Student: The target is a bacterial Fic family protein: MTFPVSEQVTEQVKKLVKVLDKEMDRQEIQNKLGLSHRENFRSNYLKPALNVGFVEMTIPDKPNSSLQKYRLTILGKQLKGKL

The starting antibody Fv, numbered sequentially along its heavy (H:) and light (L:) chains, is: VH: QVQLVQSGAEVKKPGSSVKVSCKASGGSVINLVVSWVRQAPGQGLEWMGWILLIVGYTNYAQKFQGRVIITADESSNTAYMELNSLKSEDTAVYYCAKGDFYFQQRRGQYSAGGLDIWGQGTMVTVSS VL: DIVLTQTPLSLPVSLGDQASISCRSSQSLYDSGGPDNLHWYLQKPGQSPKLLIYKVSNRASGVPDRFSGSGSGTDFTLKISRVEAEDLGVYFCSQALLFSPYTFGAGTKLELK

Backbone model:
């Protein structure tokens, strides 16, 4: 049995890193991943990617801002280059 | 759950080198941060360095800078620690251990969690 | 480097006693908006260290609730409400910030009187 819950760099995180280019809002990323369920996207893709530091918010002081966008961190770019 | 299994004990001469392996099972090593920690007989724990395996980023303790090399082999799910120019005071049990890492969005900075999975340890004895 | 000073270095107890171990950091371990970056390990004779408490007060998986951690900034404490035989061994505090040396206290040996 694998232990996917304890892995920080999941396949979902890798998929998000692959599709993230420049700065994208939540809806753009979710659409590019082909995901229809917002909570599945938030819980399994976006939040984990933010927590492990491959993705960063452009407005971190206002996490719920309607202007919020997301971009790869330096380590996120390194990961993307290896995928 | 990830398990870390280390290579066997080694006896070395001063001036030589040792390379200890740390193989992960139950998960991919590539997705982990691996630290190397040693413990001389009757002494405390001494951190040597870590590697973020998925990108190959390393950080070494100043005491070991220039003597230690931490690497990983993605295809074999294995991390390695090589210590060069061995001295008698390098006699110790060498552990690999897994830790999580987190990015604090407001700080723009990484922080580490605790080392939650440890290998069984590898005794390295350096004697003339 | 950040120095962690543990006291006491040896703590003799009877089973059932409350035990308290201190860890003092040479620099603040404050981690902006979250728990400080201070962890506790137990090492039993002949075994690898085992994570006990992470980020000051969070018990690792399988750790009994008789273990608790507290503190902030430079001063941290591990408490055992009722010492059991399986709790004997050496306790280490540690800290890690990415891009900083990971350091350990010298250890506190919890042993029977």
């Amino acid at each position: 049995m694998t232990f996917p819950v304890s892995e920080q760099v999941t396949e979902q995180v890798k998929k998000l890193v692959k599709v993230l280019d420049k700065e994208m809002d939540r809806q753009e990323i979710q659409n590019k991943l082909g995901l229809s369920h917002r909570e599945n996207f938030r819980s399994n893709y976006l939040k984990p990617a933010l927590n492990v530091g491959f993705v960063e918010m452009t407005i971190p002081d206002k996490p719920n801002s309607s202007l919020q966008k997301y971009r790869l961190t330096i380590l996120g770019k390194q990961l993307k280059g290896k995928l | 759950q990830v398990q870390l299994v280390q290579s066997g004990a080694e006896v070395k001469k001063p001036g030589s080198s040792v390379k200890v392996s740390c193989k992960a099972s139950g998960g991919s090593v590539i997705n982990l941060v691996v630290s190397w920690v040693r413990q001389a007989p009757g002494q405390g724990l001494e951190w040597m360095g870590w590697i973020l395996l998925i990108v190959g980023y390393t950080n070494y303790a100043q005491k070991f800078q220039g003597r230690v090399i931490i690497t990983a082999d993605e295809s074999s799910n294995t991390a390695y620690m090589e210590l060069n120019s061995l001295k008698s005071e390098d006699t110790a049990v060498y552990y690999c251990a897994k830790g999580d890492f987190y990015f604090q969005q407001r700080r723009g900075q990484y922080s580490a969690g605790g080392l939650d999975i440890w290998g069984q340890g590898t005794m390295v004895t350096v004697s003339s | 480097d950040i120095v962690l000073t543990q006291t006491p270095l040896s703590l003799p107890v009877s089973l059932g006693d409350q035990a308290s171990i201190s860890c003092r950091s040479s620099q603040s371990l404050y981690d902006s908006g979250g728990p400080d970056n201070l962890h506790w390990y137990l090492q039993k004779p002949g075994q690898s260290p085992k994570l006990l408490i992470y980020k000051v007060s969070n018990r690792a998986s399988g750790v009994p609730d008789r273990f608790s951690g507290s503190g902030s900034g430079t001063d941290f404490t591990l408490k055992i409400s009722r010492v059991e035989a399986e709790d004997l061994g050496v306790y280490f505090c540690s800290q890690a910030l990415l891009f900083s040396p990971y350091t350990f206290g010298a250890g506190t040996k919890l042993e029977l009187k």

Tutor: All structures and binding effects here are computed rather than measured.

Student: What do H:F103Y and H:G108R do in the first round?

Tutor: The pair is predicted to bind more tightly and becomes the parent sequence. In CDR-H3, H:Tyr103 keeps phenylalanine's backbone hydrogen bond to the target's Asn51 and its contact with Gly53 and Thr73, and adds a hydrogen bond to Glu56. Where glycine made no steady contact, H:Arg108 forms a salt bridge with Glu56, bonds to the Met57 backbone and rests against Pro60, despite the like charge of Arg71 nearby. Either mutation could be responsible.

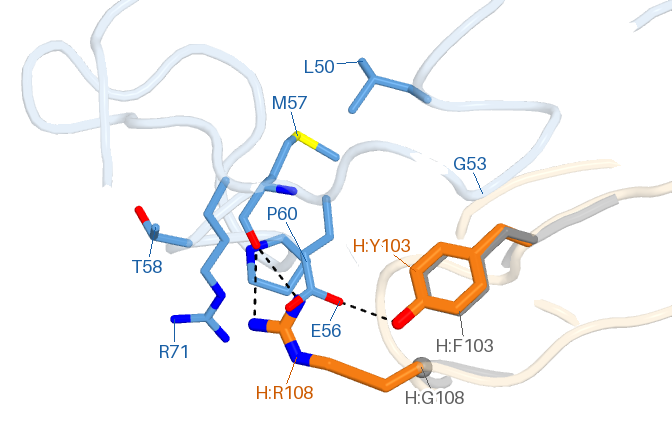
H:F103Y and H:G108R near Glu56, Met57 and Pro60, with old side chains gray, new ones orange and target residues blue. Dashes in these pictures mark polar contacts in a single prediction; the text counts only contacts that most of the models share.

Student: What about H:S28N with H:D100S?

Tutor: The prediction is about level, so the parent stays. H:Asn28 in CDR-H1 only grazes Thr2, and H:Ser100 gives up aspartate's contact with Gln8, which suggests that contact matters little.

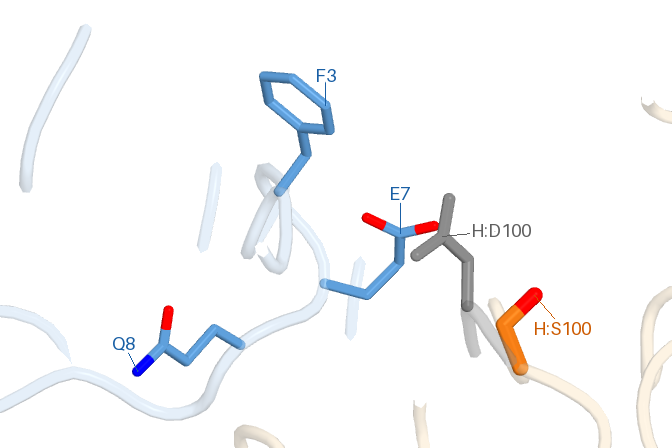
H:D100S beside Phe3, Glu7 and Gln8.

Student: And H:S28Y with H:Q105Y?

Tutor: The modelled interface deteriorates sharply, leaving no reliable binding arrangement. H:Ser28 had no steady contact, but H:Gln105 hydrogen-bonded to the backbone of Leu50, Val55 and Met57. A bulky ring probably cannot reproduce what that slim amide does.

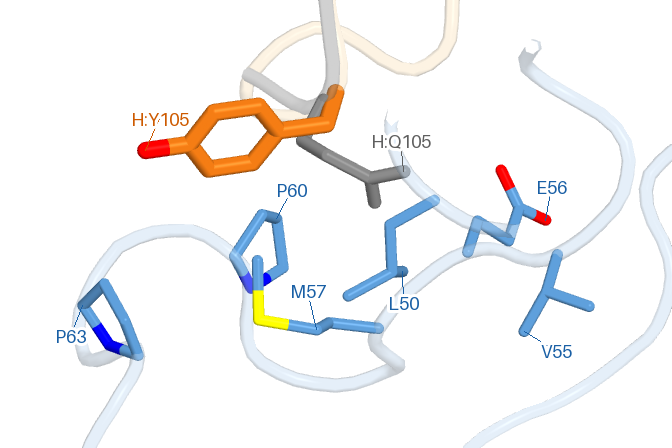
H:Q105Y with Leu50, Val55, Glu56 and Met57.

Student: How do H:Y57L, H:F101Y and H:Y110D fare?

Tutor: They come out far behind in the prediction, with no dependable placement. In the parent, H:Tyr57 and H:Tyr110 lie against Leu75, and H:Phe101 against Val52. Adding a hydroxyl and a charge beside these nonpolar residues may be costly.

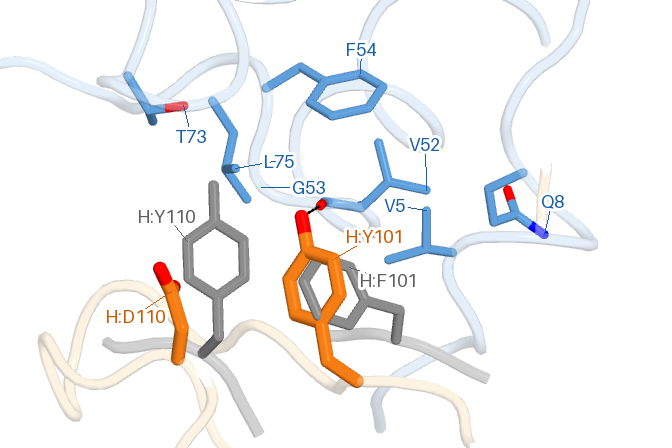
H:F101Y and H:Y110D around Val52, Gly53 and Leu75.

Student: Next are H:G56K, H:Y103Q and H:R108E.

Tutor: These are expected to hurt badly, and how the variant would sit is unclear. H:Gly56 had no steady contact, but the ring at H:103 is gone, and a negative charge replaces Glu56's salt-bridge partner, plausibly repelling it.

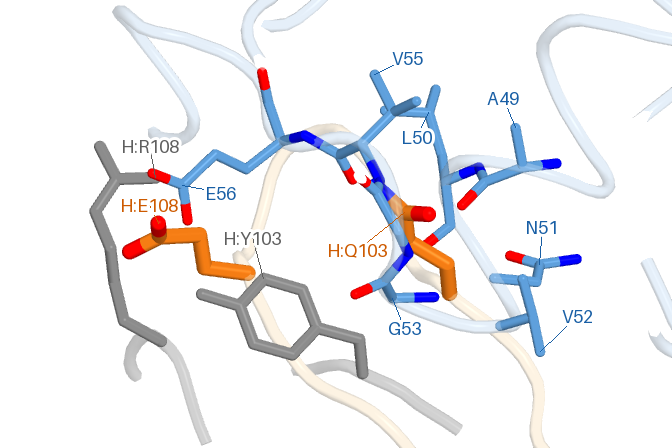
H:Y103Q and H:R108E overlaid on the parent's pose, near Asn51, Gly53 and Glu56.

Student: What happens with H:I54Y, H:Q105D and H:Y110F?

Tutor: The variant scores far below the parent, without a trustworthy pose. H:Ile54 touched Leu79, and H:Tyr110 hydrogen-bonded to Thr73 and the Gly53 backbone, which needs the hydroxyl that phenylalanine lacks. Aspartate at H:105 is shorter than glutamine and cannot donate hydrogen bonds. The blame cannot be divided.

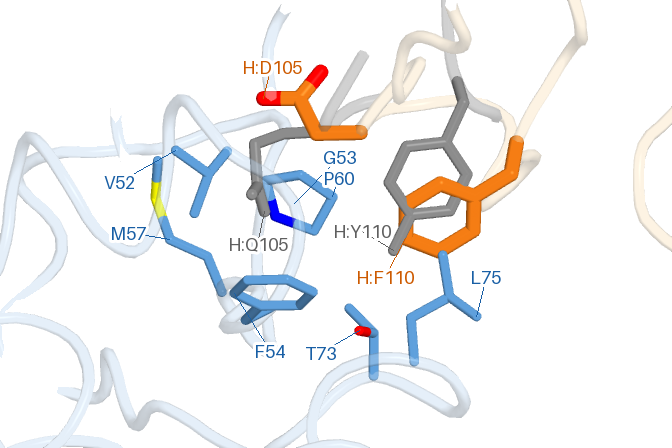
H:Q105D and H:Y110F near Gly53, Met57 and Thr73.

Student: And H:S28Y with H:Y110N?

Tutor: Predicted binding is essentially unchanged, and the parent stays. H:Asn110 loses tyrosine's hydrogen bonds and merely brushes Val52, Gly53 and Leu75, while H:Asn31 gains a bond to the Val9 backbone. So H:Tyr110 appears replaceable. H:Tyr28 makes no steady contact, and its tolerance here points to H:Q105Y as the problem in round three.

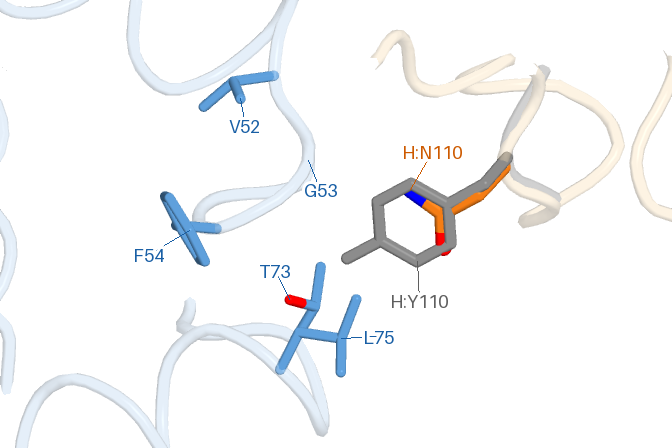
H:Y110N beside Val52, Gly53 and Leu75.

Student: What of H:L32F, H:V55I and H:Y103V?

Tutor: Binding is predicted to be much weaker, and the model cannot settle on a pose. H:Leu32 had no steady contact, while H:Val55 nestled against the helix bearing Leu75, Gln78 and Leu79. Valine at H:103 may be too short to cover Gly53 and Thr73.

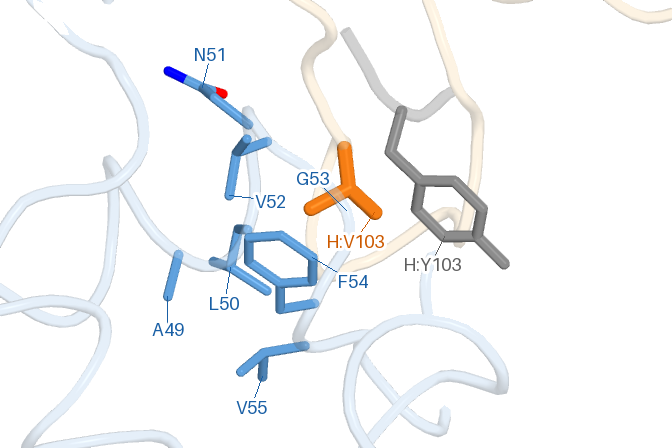
H:Y103V overlaid on the parent's pose, near Asn51 and Gly53.

Student: How about H:L52K, H:Y57I and H:Q105R?

Tutor: They fall far behind in the prediction, and no convincing complex emerges. H:Leu52 skimmed Phe54 and H:Tyr57 touched Leu75, so lysine could bring charge to a greasy patch. Arginine can donate hydrogen bonds, but may be too long for glutamine's site.

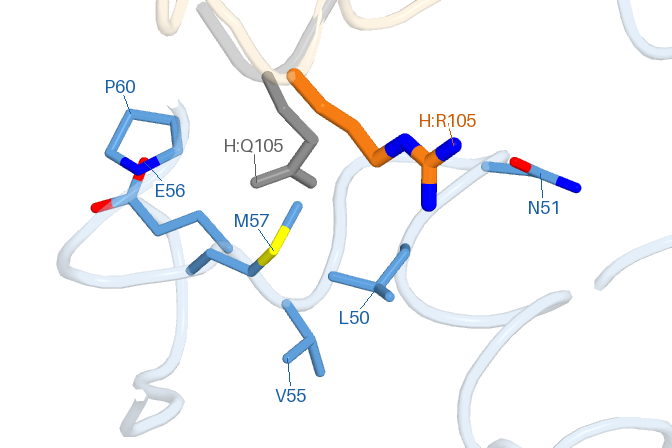
H:Q105R with Leu50, Val55 and Met57.

Student: And H:L52I with H:Y103N?

Tutor: The modelled interface deteriorates greatly, and its geometry becomes uncertain. H:Leu52 had only slight contact, so I suspect the loss of the H:Tyr103 ring, though isoleucine's branching could also disturb CDR-H2.

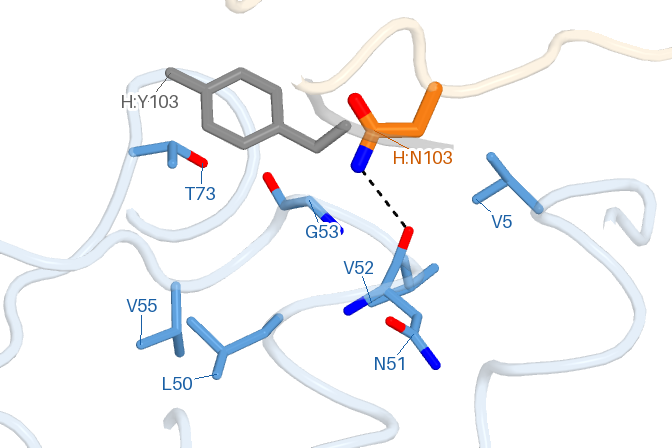
H:Y103N near Asn51, Gly53 and Thr73.

Student: What do H:V55L, H:D100E and L:A96S do?

Tutor: This variant scores above the parent and replaces it. H:Leu55 meets Leu75, Gln78 and Leu79, as valine did, while neither H:Glu100 nor L:Ser96 holds a steady contact. The pose shifts: H:Ile30 settles against Thr10, Val13 and Phe54, while H:Asn31 leaves Val9 and H:Phe101 loses its backbone bond to Gln8. The new hydrophobic contact may explain the gain, but no single mutation can be credited.

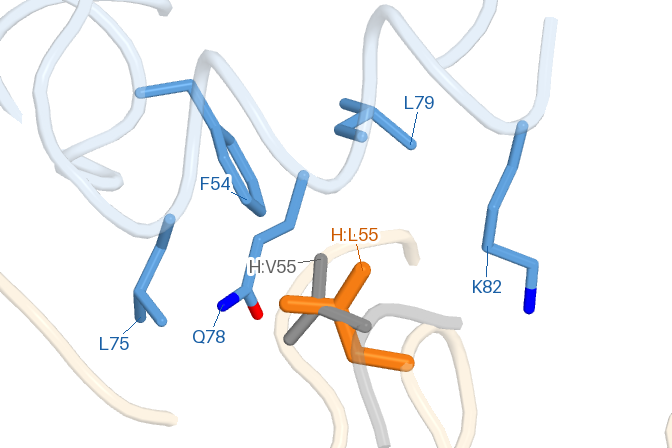
H:V55L with Leu75, Gln78 and Leu79.

Student: Then H:L32M, H:Y57T and H:S111Y?

Tutor: They come out ahead in the prediction and are carried forward. H:Thr57 keeps a hydrogen bond to Gln78 but gives up tyrosine's packing against it and Leu75. H:Leu52 now reaches Leu75, perhaps using the freed space, and H:Ile54 loses a backbone bond to Lys82. Neither H:32 nor H:111 steadily touches the target before or after, so the contacts explain the gain only partly.

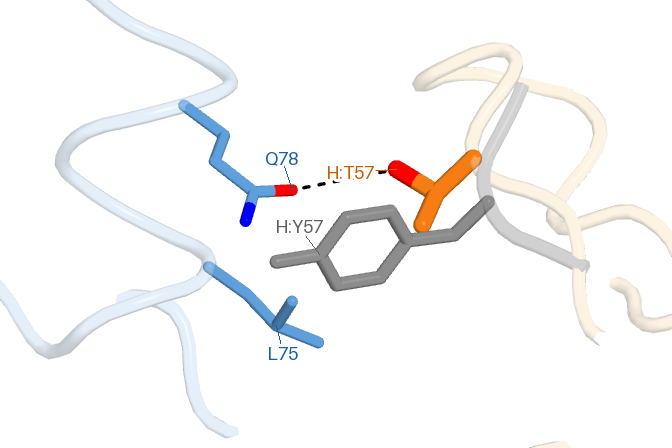
H:Y57T beside Leu75 and Gln78.

Student: What about H:I30H with H:Y102T?

Tutor: The pair is predicted to bind more weakly. H:His30 touches Val9, Thr10 and Val52 but loses isoleucine's Val13 and Phe54, and H:102 remains marginal. H:Leu52 and H:Phe101 both leave Leu75. New hydrogen bonds to Ser6 apparently do not repay the lost hydrophobic packing.

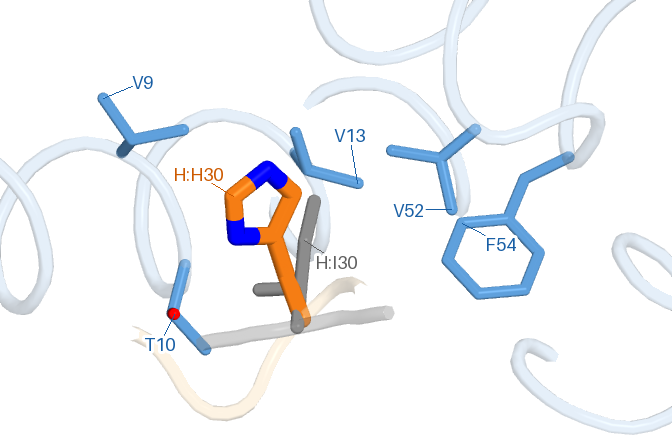
H:I30H among Val9, Thr10, Val13, Val52 and Phe54.

Student: And H:L55V with H:Y103S?

Tutor: These are expected to hurt severely, with no credible docking. Valine at H:55 reached the same helix residues in earlier parents, so the likelier cause is serine, too small to cover Gly53 and Thr73 as tyrosine did.

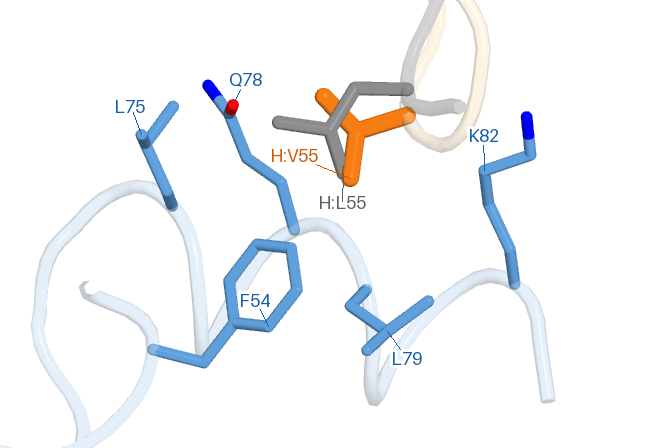
H:L55V near Leu75, Gln78 and Leu79.

Student: How do H:L52I, H:L55I and H:G56D fare?

Tutor: They score far below the parent, in a shifted pose. H:Asp56 gains a salt bridge with Lys82, but H:Ile52 loses Leu75, and H:Ile55 trades Gln78 and Leu79 for Phe54. The H:Thr57 bond to Gln78 also goes. Isoleucine branches closer to the backbone than leucine, which may spoil the fit against this helix.

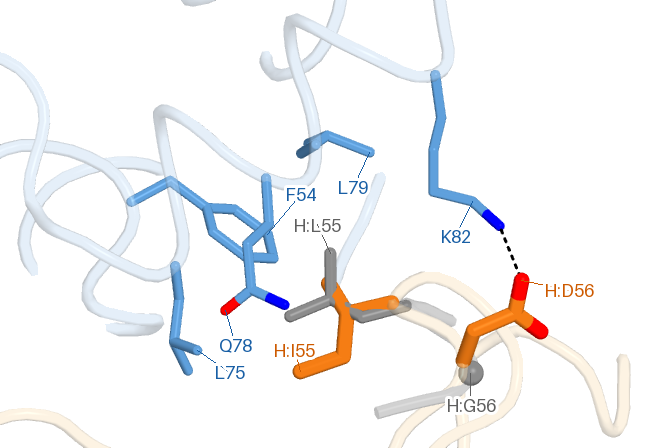
H:L55I and H:G56D with Phe54, Leu75, Leu79 and Lys82.

Student: What happens with H:I30T, H:N31Q and H:L52N?

Tutor: Much weaker binding is predicted. The pose moves, and none of the new residues holds the target: H:30 loses Thr10, Val13 and Phe54, H:31 loses Val52, and H:52 loses Leu75. H:Leu55 also slips off Gln78 and Leu79. Polar replacements for isoleucine and leucine probably suit this hydrophobic surface poorly.

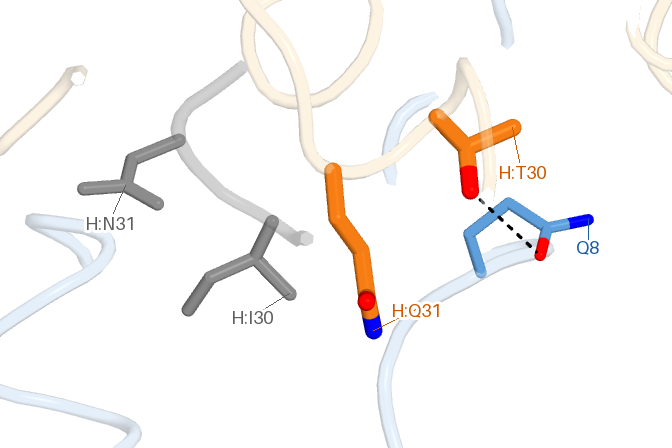
H:I30T and H:N31Q near Gln8, with the parent overlaid on the new pose.

Student: And H:Y103I with H:R108L?

Tutor: The pair lands far behind in the prediction, with its placement unresolved. Both original residues bonded to Glu56, which neither nonpolar side chain can do, and isoleucine lacks tyrosine's flat face.

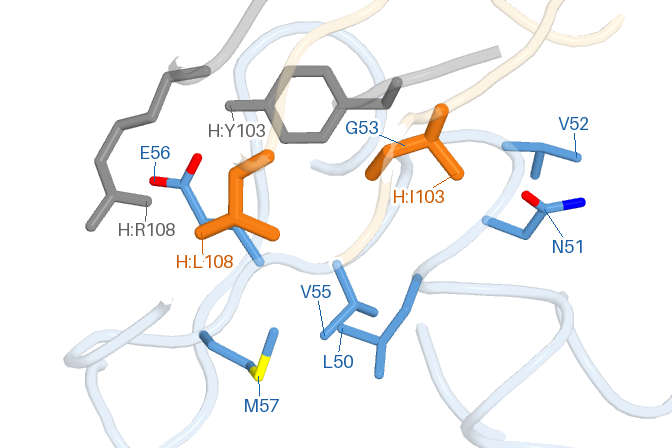
H:Y103I and H:R108L overlaid on the parent's pose, near Gly53, Glu56 and Met57.

Student: What about H:N31L, H:Q105K and H:R108Y?

Tutor: The modelled interface deteriorates drastically, and no pose can be trusted. H:Asn31 touched Val52, but the larger losses are probably glutamine's bonds to the target backbone and arginine's salt bridge. Lysine lacks the amide, and tyrosine the charge.

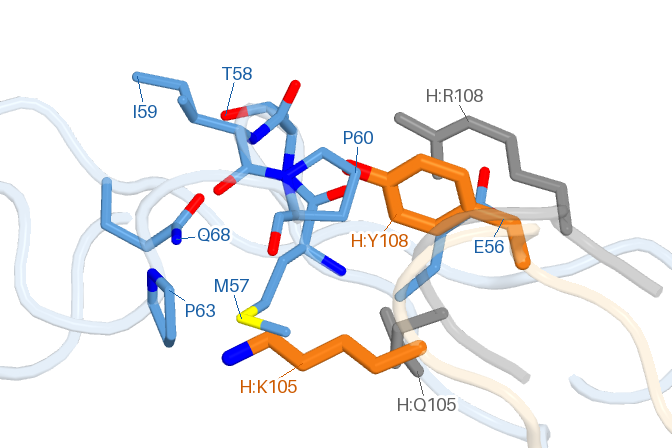
H:Q105K and H:R108Y overlaid on the parent's pose, near Glu56, Met57 and Pro60.

Student: Which design is best overall?

Tutor: The parent from round twelve, which has a confidently modelled interface and is predicted to bind far more tightly than the start. It carries H:L32M, H:V55L, H:Y57T, H:D100E, H:F103Y, H:G108R, H:S111Y and L:A96S.

Its sequence is: VH: QVQLVQSGAEVKKPGSSVKVSCKASGGSVINMVVSWVRQAPGQGLEWMGWILLILGTTNYAQKFQGRVIITADESSNTAYMELNSLKSEDTAVYYCAKGEFYYQQRRRQYYAGGLDIWGQGTMVTVSS VL: DIVLTQTPLSLPVSLGDQASISCRSSQSLYDSGGPDNLHWYLQKPGQSPKLLIYKVSNRASGVPDRFSGSGSGTDFTLKISRVEAEDLGVYFCSQSLLFSPYTFGAGTKLELK

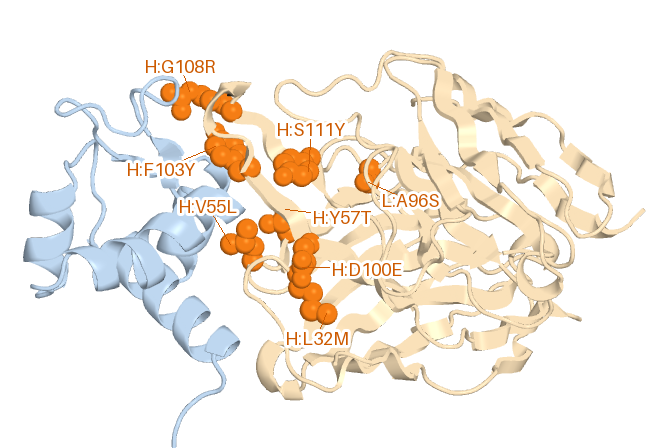
The final complex, target pale blue and binder pale orange, with side chains that differ from the start as orange spheres.

Student: So what does this target want from a binder?

Tutor: The predictions favor a CDR-H3 fitted to the stretch from Leu50 to Asp61. That means an aromatic ring at H:103 over Gly53 and Thr73, glutamine at H:105 bonding to the backbone, and arginine at H:108 pairing with Glu56, with H:Arg106 meeting Asp61 alongside.

They also favor hydrophobic side chains on the neighboring surface: H:Ile30 on Val13 and Phe54, H:Phe101 on Val52, Phe54 and Leu75, and leucines at H:52 and H:55 against the Leu75 helix, with H:Thr57 bonding to Gln78. H:28, H:100 and H:110 look more forgiving.

Avoid nonaromatic residues at H:103, replacing H:Gln105 or H:Arg108, and polar residues at H:30 or H:52. Even isoleucine at H:52 or H:55 appears only in variants predicted to bind far more weakly. Since the mutations came in groups, each of these preferences remains an inference.